# Nanobody design against an Aeromonas STAS-like domain-containing protein

Target sequence: MKKKIAISELIGRNAISMASGNKLYNEMKYLINEDIHLVIDFTGVEYYASPFFNSSFGLLLKDISIERLKSHVTIDAMNDTGRSLLNLVIDNAITFYKNKDTITKIISDHQE

Starting nanobody, numbered sequentially along the chain: EVQLVESGGGLVQAGGSLRLSCVASGITYWIPLMAWYRQPPGNERDWVATIFLSYTKYADSVKGRFTVSRDNAKNTLYLQMNSLEPEDTATYYCWDDDNKIWGQGTLVTVSS

Folding the sequences together gives this model.
């Protein structure tokens, strides 16, 4: 069960605003709660900024574990700037929402 | 398709230091879970360290001496090995848990 979200169709070329991030958040939250694997395609996106990622992926971590996010999301066509910003936002959100228990589980489950 | 290539192995005196690199080619997962393992001569492959975002975990035998890190921009995983002992002699392997792929290995020999 996979569904593709084309970011340029959802928000256009600029992944920079909180409002745009909230649009993606609403799509992701619904589909992940339905146990659907998401392919999030950034083809056509030119600009990235932290408010977009904070209000989308970051906000998801308030209610969805990093383990569940990692298992349900694939990202295509994001450039290095976008990947760096996203990883920082995810790392900060884990600390902010105290998602550390799921990090320990992820690391321990893959020690073998 | 992802491939992993380790480098940086060699002969080093006890008490010395060495830094291993693992370069990933192809499209890696956007929040990768990666690890170092080692196989001493004539023995099974043992877990050394795991990294996920900024979070790390180490085998007791290397804790305080080894540091794992990742450079997302270069798609490169590092293992900094300090205070090396003859017991650290092994072939070191990089592991990408998301793609279930091993690297080819790099030999580290620690002489007394």
């Amino acid at each position: 069960m996979k569904k593709k979200i084309a970011i340029s169709e959802l928000i256009g070329r600029n992944a920079i605003s909180m409002a745009s991030g909230n649009k993606l958040y609403n799509e992701m939250k619904y589909l992940i709660n339905e146990d659907i694997h998401l392919v999030i395609d950034f083809t056509g996106v030119e600009y990235y900024a932290s408010p977009f990622f904070n209000s989308s992926f970051g906000l998801l971590l308030k209610d969805i574990s990093i383990e569940r996010l990692k298992s349900h999301v694939t990202i295509d066509a994001m450039n290095d700037t976008g990947r760096s910003l996203l990883n920082l936002v995810i790392d900060n959100a884990i600390t902010f929402y105290k998602n550390k228990d799921t990090i320990t589980k992820i690391i321990s489950d893959h020690q073998e | 398709e992802v491939q992993l290539v380790e480098s940086g192995g060699g002969l080093v005196q006890a008490g010395g230091s060495l830094r291993l690199s693992c370069v990933a080619s192809g499209i890696t997962y956007w929040i990768p879970l990666m690890a170092w393992y080692r196989q001493p001569p004539g023995n099974e492959r043992d877990w050394v360290a795991t990294i996920f975002l900024s979070y790390t975990k180490y085998a007791d035998s290397v804790k305080g001496r080894f540091t794992v890190s990742r450079d997302n921009a270069k798609n490169t995983l590092y293992l900094q090995m300090n205070s090396l002992e003859p017991e650290d002699t092994a072939t070191y392997y990089c592991w990408d848990d998301d793609n279930k792929i091993w690297g080819q290995g790099t030999l580290v020999t620690v002489s007394s």

All structures and effects on binding described here were computed, and none has been tested by experiment.

## 1. L53V + Y55F

Both substitutions fell in CDR2 of the starting design, the first parent. Leu53 lay against target Asn87, while Tyr55 touched target Ile94 and Ile103 and hydrogen-bonded to Thr95. The candidate ranked lower and was dropped. It could not be docked reliably, so the effects of shortening one side chain and removing the other's hydroxyl stayed unresolved.

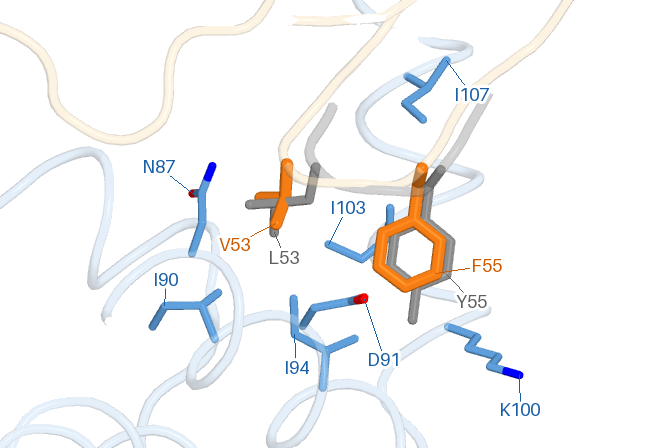
L53V and Y55F near target Asn87, Ile94 and Ile103, with old side chains in gray, new ones in orange and target residues in blue. Dashes in these pictures mark polar contacts in a single prediction; the text counts only contacts that most of the models share.

## 2. P32L + S54H

Pro32 in CDR1 only grazed target Lys70, and Ser54 in CDR2 hydrogen-bonded to target Asp91. Predicted affinity fell sharply, and the parent was kept. No dependable complex emerged. Losing proline may have loosened CDR1, or histidine may have been too bulky to replace serine beside Asp91.

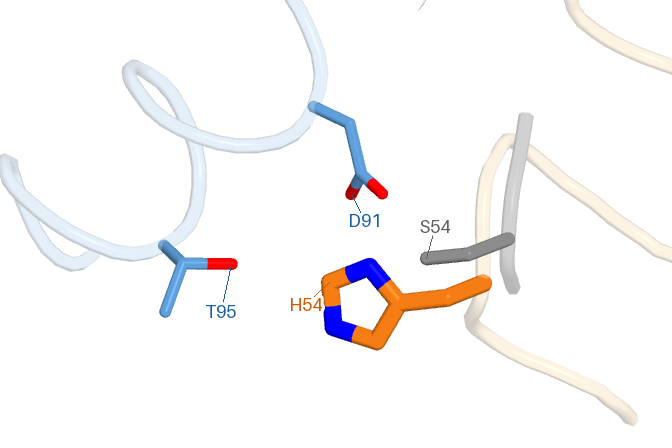
S54H with target Asp91 and Thr95.

## 3. Y55L + D97N

This candidate replaced Tyr55, the partner of target Ile94, Thr95 and Ile103, together with Asp97 in CDR3, which touched and hydrogen-bonded to target His110. The calculation disfavored the pair, and it was set aside. The binder's placement was uncertain, leaving no contacts to show whether the lost ring or the lost charge mattered.

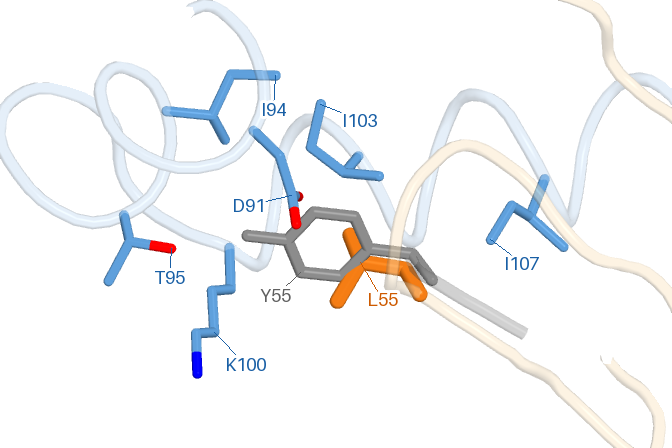
Y55L among target Ile94, Thr95 and Ile103.

## 4. Y55I + D97E

Here the tyrosine beside target Ile94 and Ile103 became isoleucine, and the aspartate at target His110 grew by one carbon. The result was a predicted loss, so the parent stayed. Again no trustworthy structure was obtained. Both aliphatic replacements of Tyr55 had fared poorly, hinting at a preference for a ring, though each had come with a change at position 97.

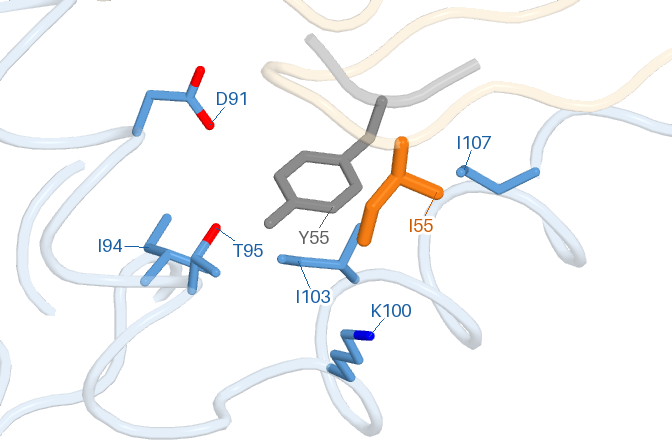
Y55I beside target Ile94, Thr95 and Ile103.

## 5. I31L + D97L

Ile31 in CDR1 met target Lys70 through both packing and a backbone hydrogen bond, and Asp97 was bonded to target His110. The candidate ranked level with the parent and was not adopted. Leu31 kept the Lys70 contacts and reached target Ile90. Leu97 still touched His110 without the hydrogen bond, and binder Tyr29 and Tyr37 lost bonds to the target backbone. Added nonpolar contact may have offset the polar losses.

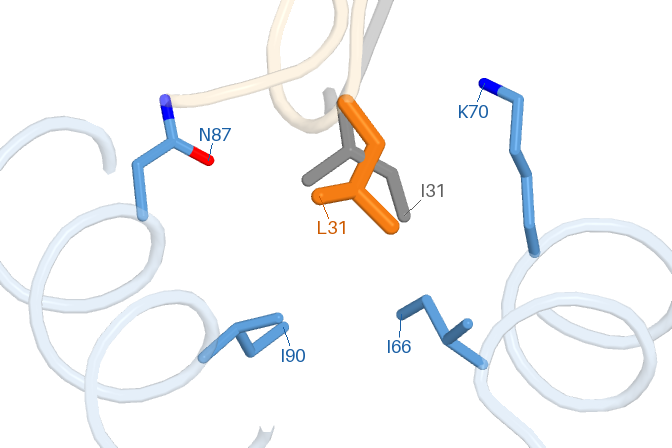
I31L with target Lys70 and Ile90.

## 6. L33T

Leu33 in CDR1 rested against target Ile106 and His110. Threonine brought a large predicted gain, and this candidate became the parent. Thr33 kept the Ile106 contact and hydrogen-bonded to target Lys70. Binder Ile31, Trp47 and Leu53 gained contacts with target Ile90, His110 and Asp91, respectively, although Tyr55 and Asp97 lost their hydrogen bonds. A smaller, polar side chain probably suited the neighboring lysine and let the surfaces settle together differently.

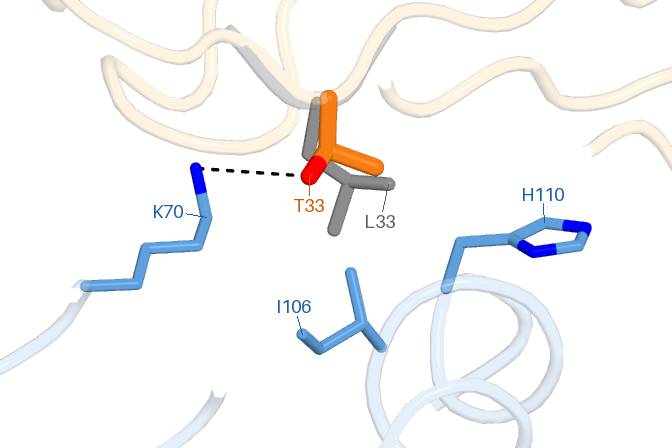
L33T with target Lys70, Ile106 and His110.

## 7. T50S + L53F

In CDR2, Thr50 contacted target Ile107, while Leu53 now lay across target Asn87 and Asp91. The modelled interaction got weaker, and neither substitution was kept. Phe53 extended to target Ile90 and Ile94, but Ser50 hardly reached Ile107, and binder Tyr29 and Trp30 lost hydrogen bonds. The cost could have come from removing threonine's methyl group or from placing a wholly nonpolar ring over Asn87 and Asp91.

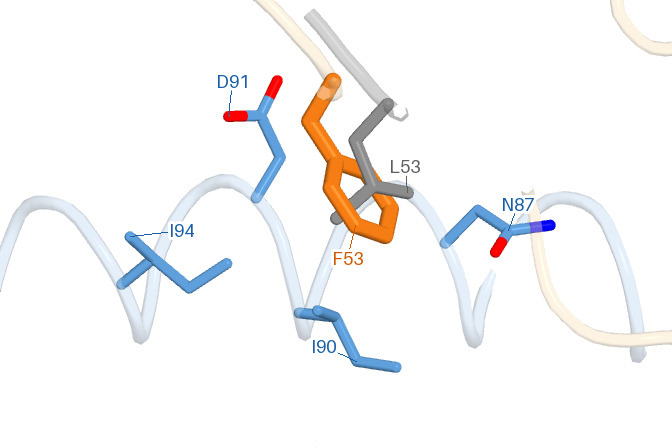
L53F with target Asn87, Ile90, Asp91 and Ile94.

## 8. T28D + W30F

Thr28 in CDR1 only brushed target Arg83. Trp30 sat among target Leu69, Val73, Ile75 and Leu86 and hydrogen-bonded to the Val73 backbone. The calculation favored this pair, which was carried forward.

Phe30 gave up that bond but kept the hydrophobic neighbors and added target Phe57, Lys70 and Ile90. Asp28 formed a salt bridge with Arg83 and a hydrogen bond to the backbone of target Ala77, despite the like charge of target Asp76 nearby. A better-fitting ring, the charge pairing or both could account for the improvement.

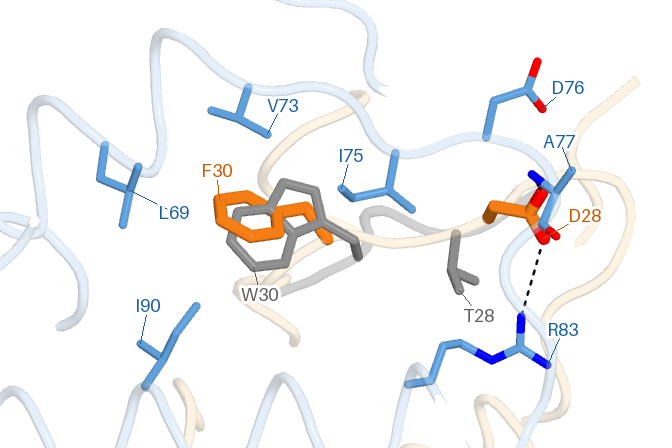
T28D and W30F with target Leu69, Val73, Ile75, Asp76 and Arg83.

## 9. L53Y + N99D

Leu53 still touched target Asn87 and Asp91, whereas Asn99 in CDR3 had no persistent partner. Predicted affinity rose, making this candidate the new parent.

Tyr53 covered target Ile90 and Ile94 as phenylalanine had, and also hydrogen-bonded to Asn87. Asp99 made no lasting contact. In CDR1, Asp28 traded its salt bridge for a backbone hydrogen bond to target Arg83, and Tyr29 gained contacts with target Ile75 and Ala77. Tyrosine's fit to a partly polar surface is the likelier explanation, though it was not tested alone.

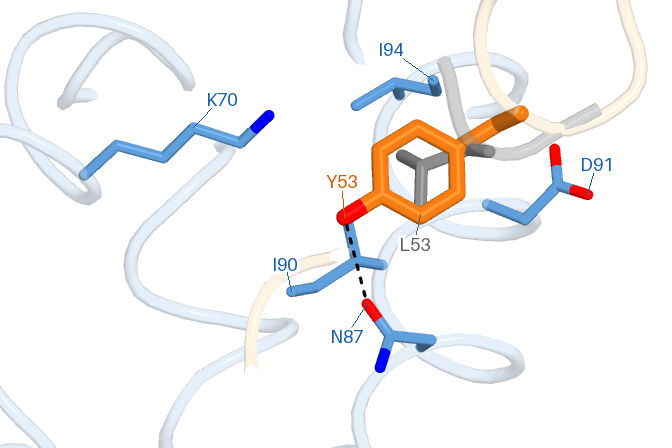
L53Y with target Asn87, Ile90, Asp91 and Ile94.

## 10. Y29F + F30N

Tyr29 lay along target Ile75, Asp76, Met78 and Arg83 and hydrogen-bonded to the backbone of Ala77 and Met78. Phe30 occupied the hydrophobic pocket around target Leu69, Val73, Ile75, Leu86 and Ile90. This candidate ranked far lower and was discarded.

Asn30 held no stable contact, Phe29 made none of tyrosine's hydrogen bonds, and binder framework residues Asn72 and Asn75 lost their bonds to Arg83. A small amide is a poor match for a nonpolar pocket, which probably explains much of the drop, although Y29F may have contributed.

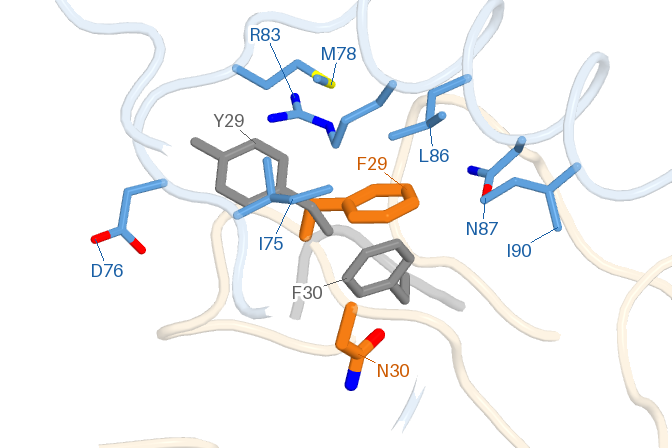
Y29F and F30N near target Ile75, Met78, Arg83, Leu86 and Ile90.

## 11. S54R

Ser54 hydrogen-bonded to target Asp91 through both its hydroxyl and its backbone. Arginine produced a large predicted loss, and serine was retained. Arg54 did form a salt bridge with Asp91, but the original bonds disappeared, and binder Tyr29 lost contacts with target Met78 and Arg83. As with histidine earlier, the side chain may have been too large for a close approach, and complementary charge did not compensate.

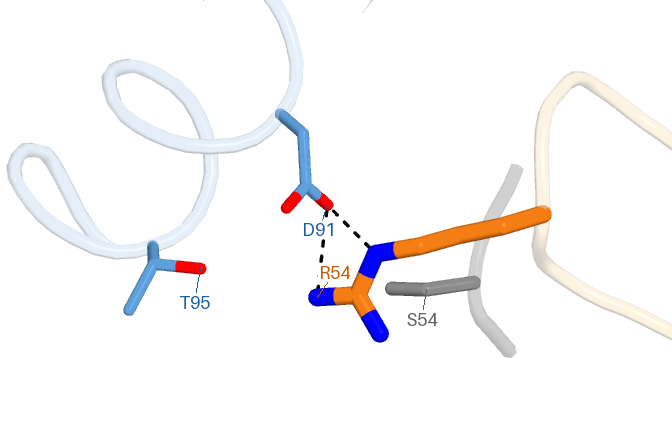
S54R with target Asp91 and Thr95.

## 12. Y29F + Y53P

Tyr29 bonded to the backbone of target Ala77 and Met78, and Tyr53 spanned target Asn87, Ile90, Asp91 and Ile94. The calculation strongly disfavored replacing them, so the parent stood. No credible binding geometry was found. Proline lacks tyrosine's reach and could have distorted CDR2, but its effect could not be separated from the loss of the hydroxyl at position 29.

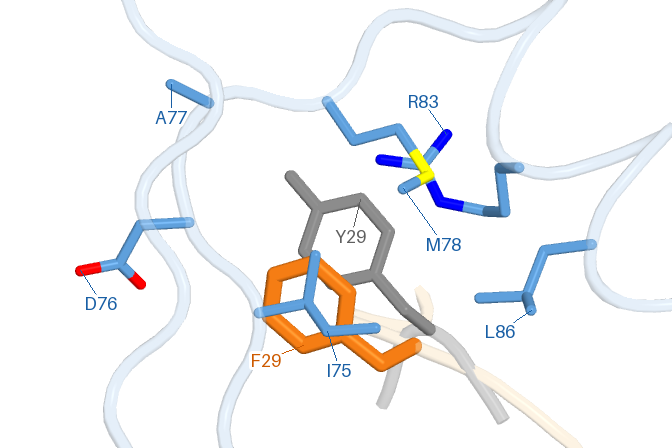
Y29F with target Ile75, Ala77, Met78 and Arg83.

## 13. T56L

Thr56 in CDR2 made only glancing contact with target Ile107. Predicted affinity was essentially unchanged, and the substitution was not taken up. Leu56 came no closer to real contact, suggesting that this position was too peripheral for extra hydrophobic surface to help.

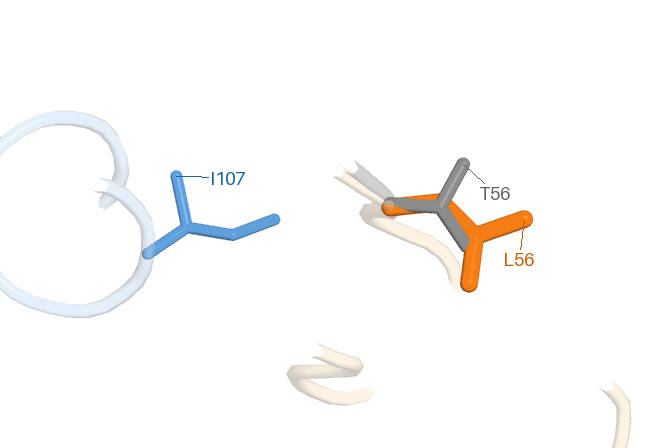
T56L near target Ile107.

## 14. F30L + F52Y

Phe30 filled the pocket between target Leu69 and Ile90, while Phe52 in CDR2 leaned on target Ile94 and Ile106. With both replaced, the modelled interaction weakened, and the candidate was dropped.

Tyr52 preserved its contacts and added target Ile107, but Leu30 touched only target Lys70. Binder Tyr29 moved from target Ala77 and Met78 toward Val73 and Leu86. The vacated pocket is the more plausible cause, implying that hydrophobicity alone was not enough at position 30.

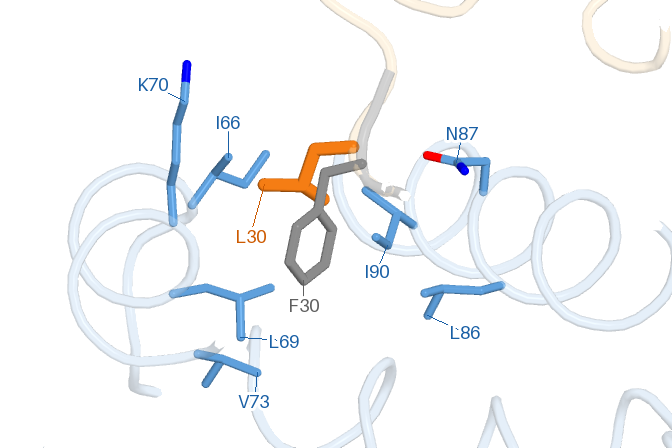
F30L with target Leu69, Lys70, Val73, Leu86 and Ile90.

## 15. T56D + D97S

Thr56 skimmed target Ile107, and Asp97 no longer had a regular partner on the target. The calculation showed no clear preference, leaving the parent in place. Asp56 remained at the fringe and Ser97 made no sustained contact. Both positions appeared tolerant, probably because neither was doing much at this parent's interface.

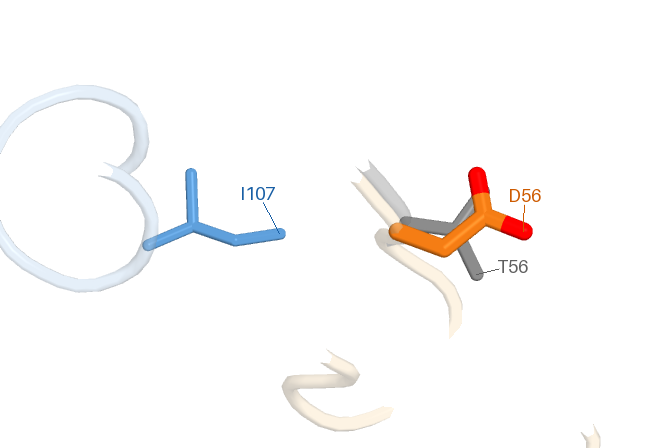
T56D near target Ile107.

## 16. F30V + K57L

The pocket residue Phe30 was changed along with Lys57 in CDR2, which lay along target Ile107 and hydrogen-bonded to Ser108. Predicted affinity fell steeply, and neither change was carried forward.

The binder shifted on the target. Val30 reached only target Ile66 and Lys70, Leu57 just grazed target Ile106, and Tyr29 again left Ala77 and Met78. Anchors in both loops had been removed, so either could be responsible, but the result matched those of the other candidates lacking a ring at position 30.

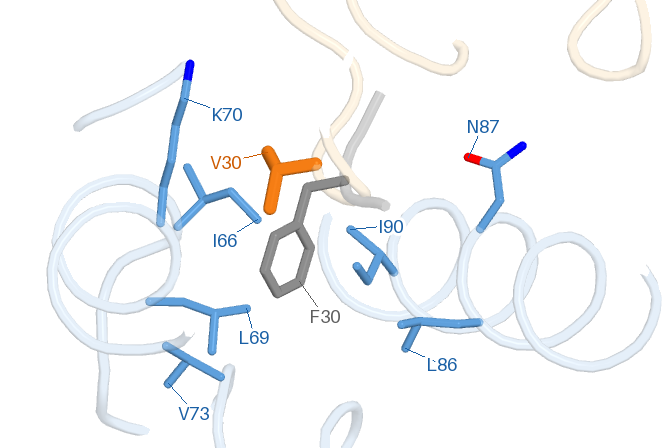
F30V with target Ile66, Leu69, Lys70, Val73 and Leu86.

## 17. Y29K + Y55F

Tyr29 ran from target Ile75 to Arg83, bonding to the Ala77 and Met78 backbone. Tyr55 touched target Ile103 and had regained its hydrogen bond to Thr95. The candidate ranked about even with the parent, which was kept.

Lys29 preserved the Ile75 contact, the Met78 bond and its own backbone bonds to target Arg83 and Asn87. Phe55 rested against Thr95 and Ile103. A long hydrogen-bond donor apparently sufficed at position 29, and the hydroxyl at 55 seemed dispensable. That casts suspicion on L53V in the first candidate, although the parent differed there.

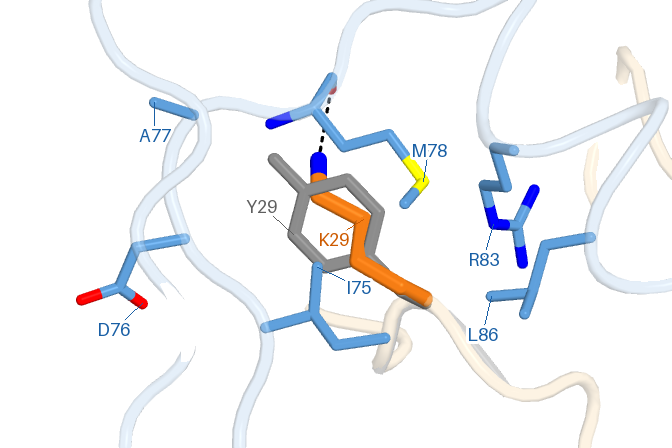
Y29K with target Ile75, Ala77, Met78 and Arg83.

## The best design and what the target wants

Candidate 9 was the best overall. It carried T28D + W30F + L33T + L53Y + N99D and ranked far higher than the starting design, with a confidently modelled interface.

Final sequence: EVQLVESGGGLVQAGGSLRLSCVASGIDYFIPTMAWYRQPPGNERDWVATIFYSYTKYADSVKGRFTVSRDNAKNTLYLQMNSLEPEDTATYYCWDDDDKIWGQGTLVTVSS

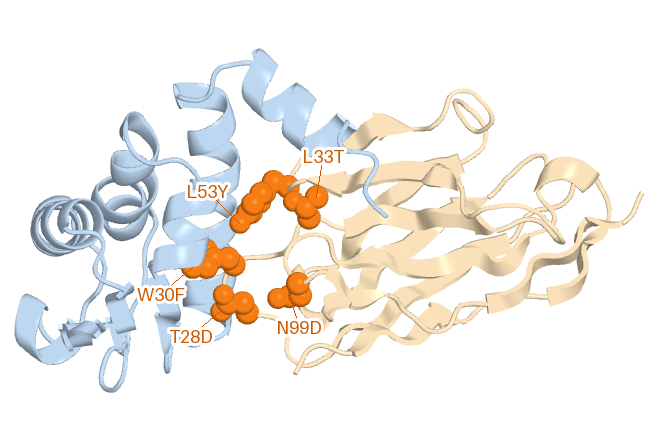
The whole final complex, with the target in pale blue, the binder in pale orange and side chains that differ from the start as orange spheres.

The predictions favor an interface carried mainly by CDR1 and CDR2. In CDR1, position 30 wants an aromatic ring, with phenylalanine in the best design, for the pocket formed by target Leu69, Val73, Ile75, Leu86 and Ile90. Position 29 suits a long side chain able to donate a hydrogen bond to the target Met78 backbone. Threonine is favored over leucine at 33, the only substitution to give a predicted gain on its own. It had no steady contact in the final model, so its benefit may lie in its smaller size.

In CDR2, the calculation favors tyrosine at 53 across target Asn87, Ile90, Asp91 and Ile94, and a small serine at 54 to bond with Asp91. Rings at 52 and 55 suit target Ile94, Ile103 and Ile106. Thr50 and Lys57, which meet target Ile107, are worth keeping, though neither was varied alone. Binder Asp98 pairs with target Lys70, and Asn72 and Asn75 bond to target Arg83, but these positions were never varied. Binder positions 56 and 97 appear to offer room for change.

The predictions argue against smaller, nonaromatic residues at 30 and bulky ones at 54, even when these add a salt bridge. On weaker evidence from paired substitutions, they also discourage phenylalanine at 29, leucine at 32, valine or proline at 53, and aliphatic residues at 55.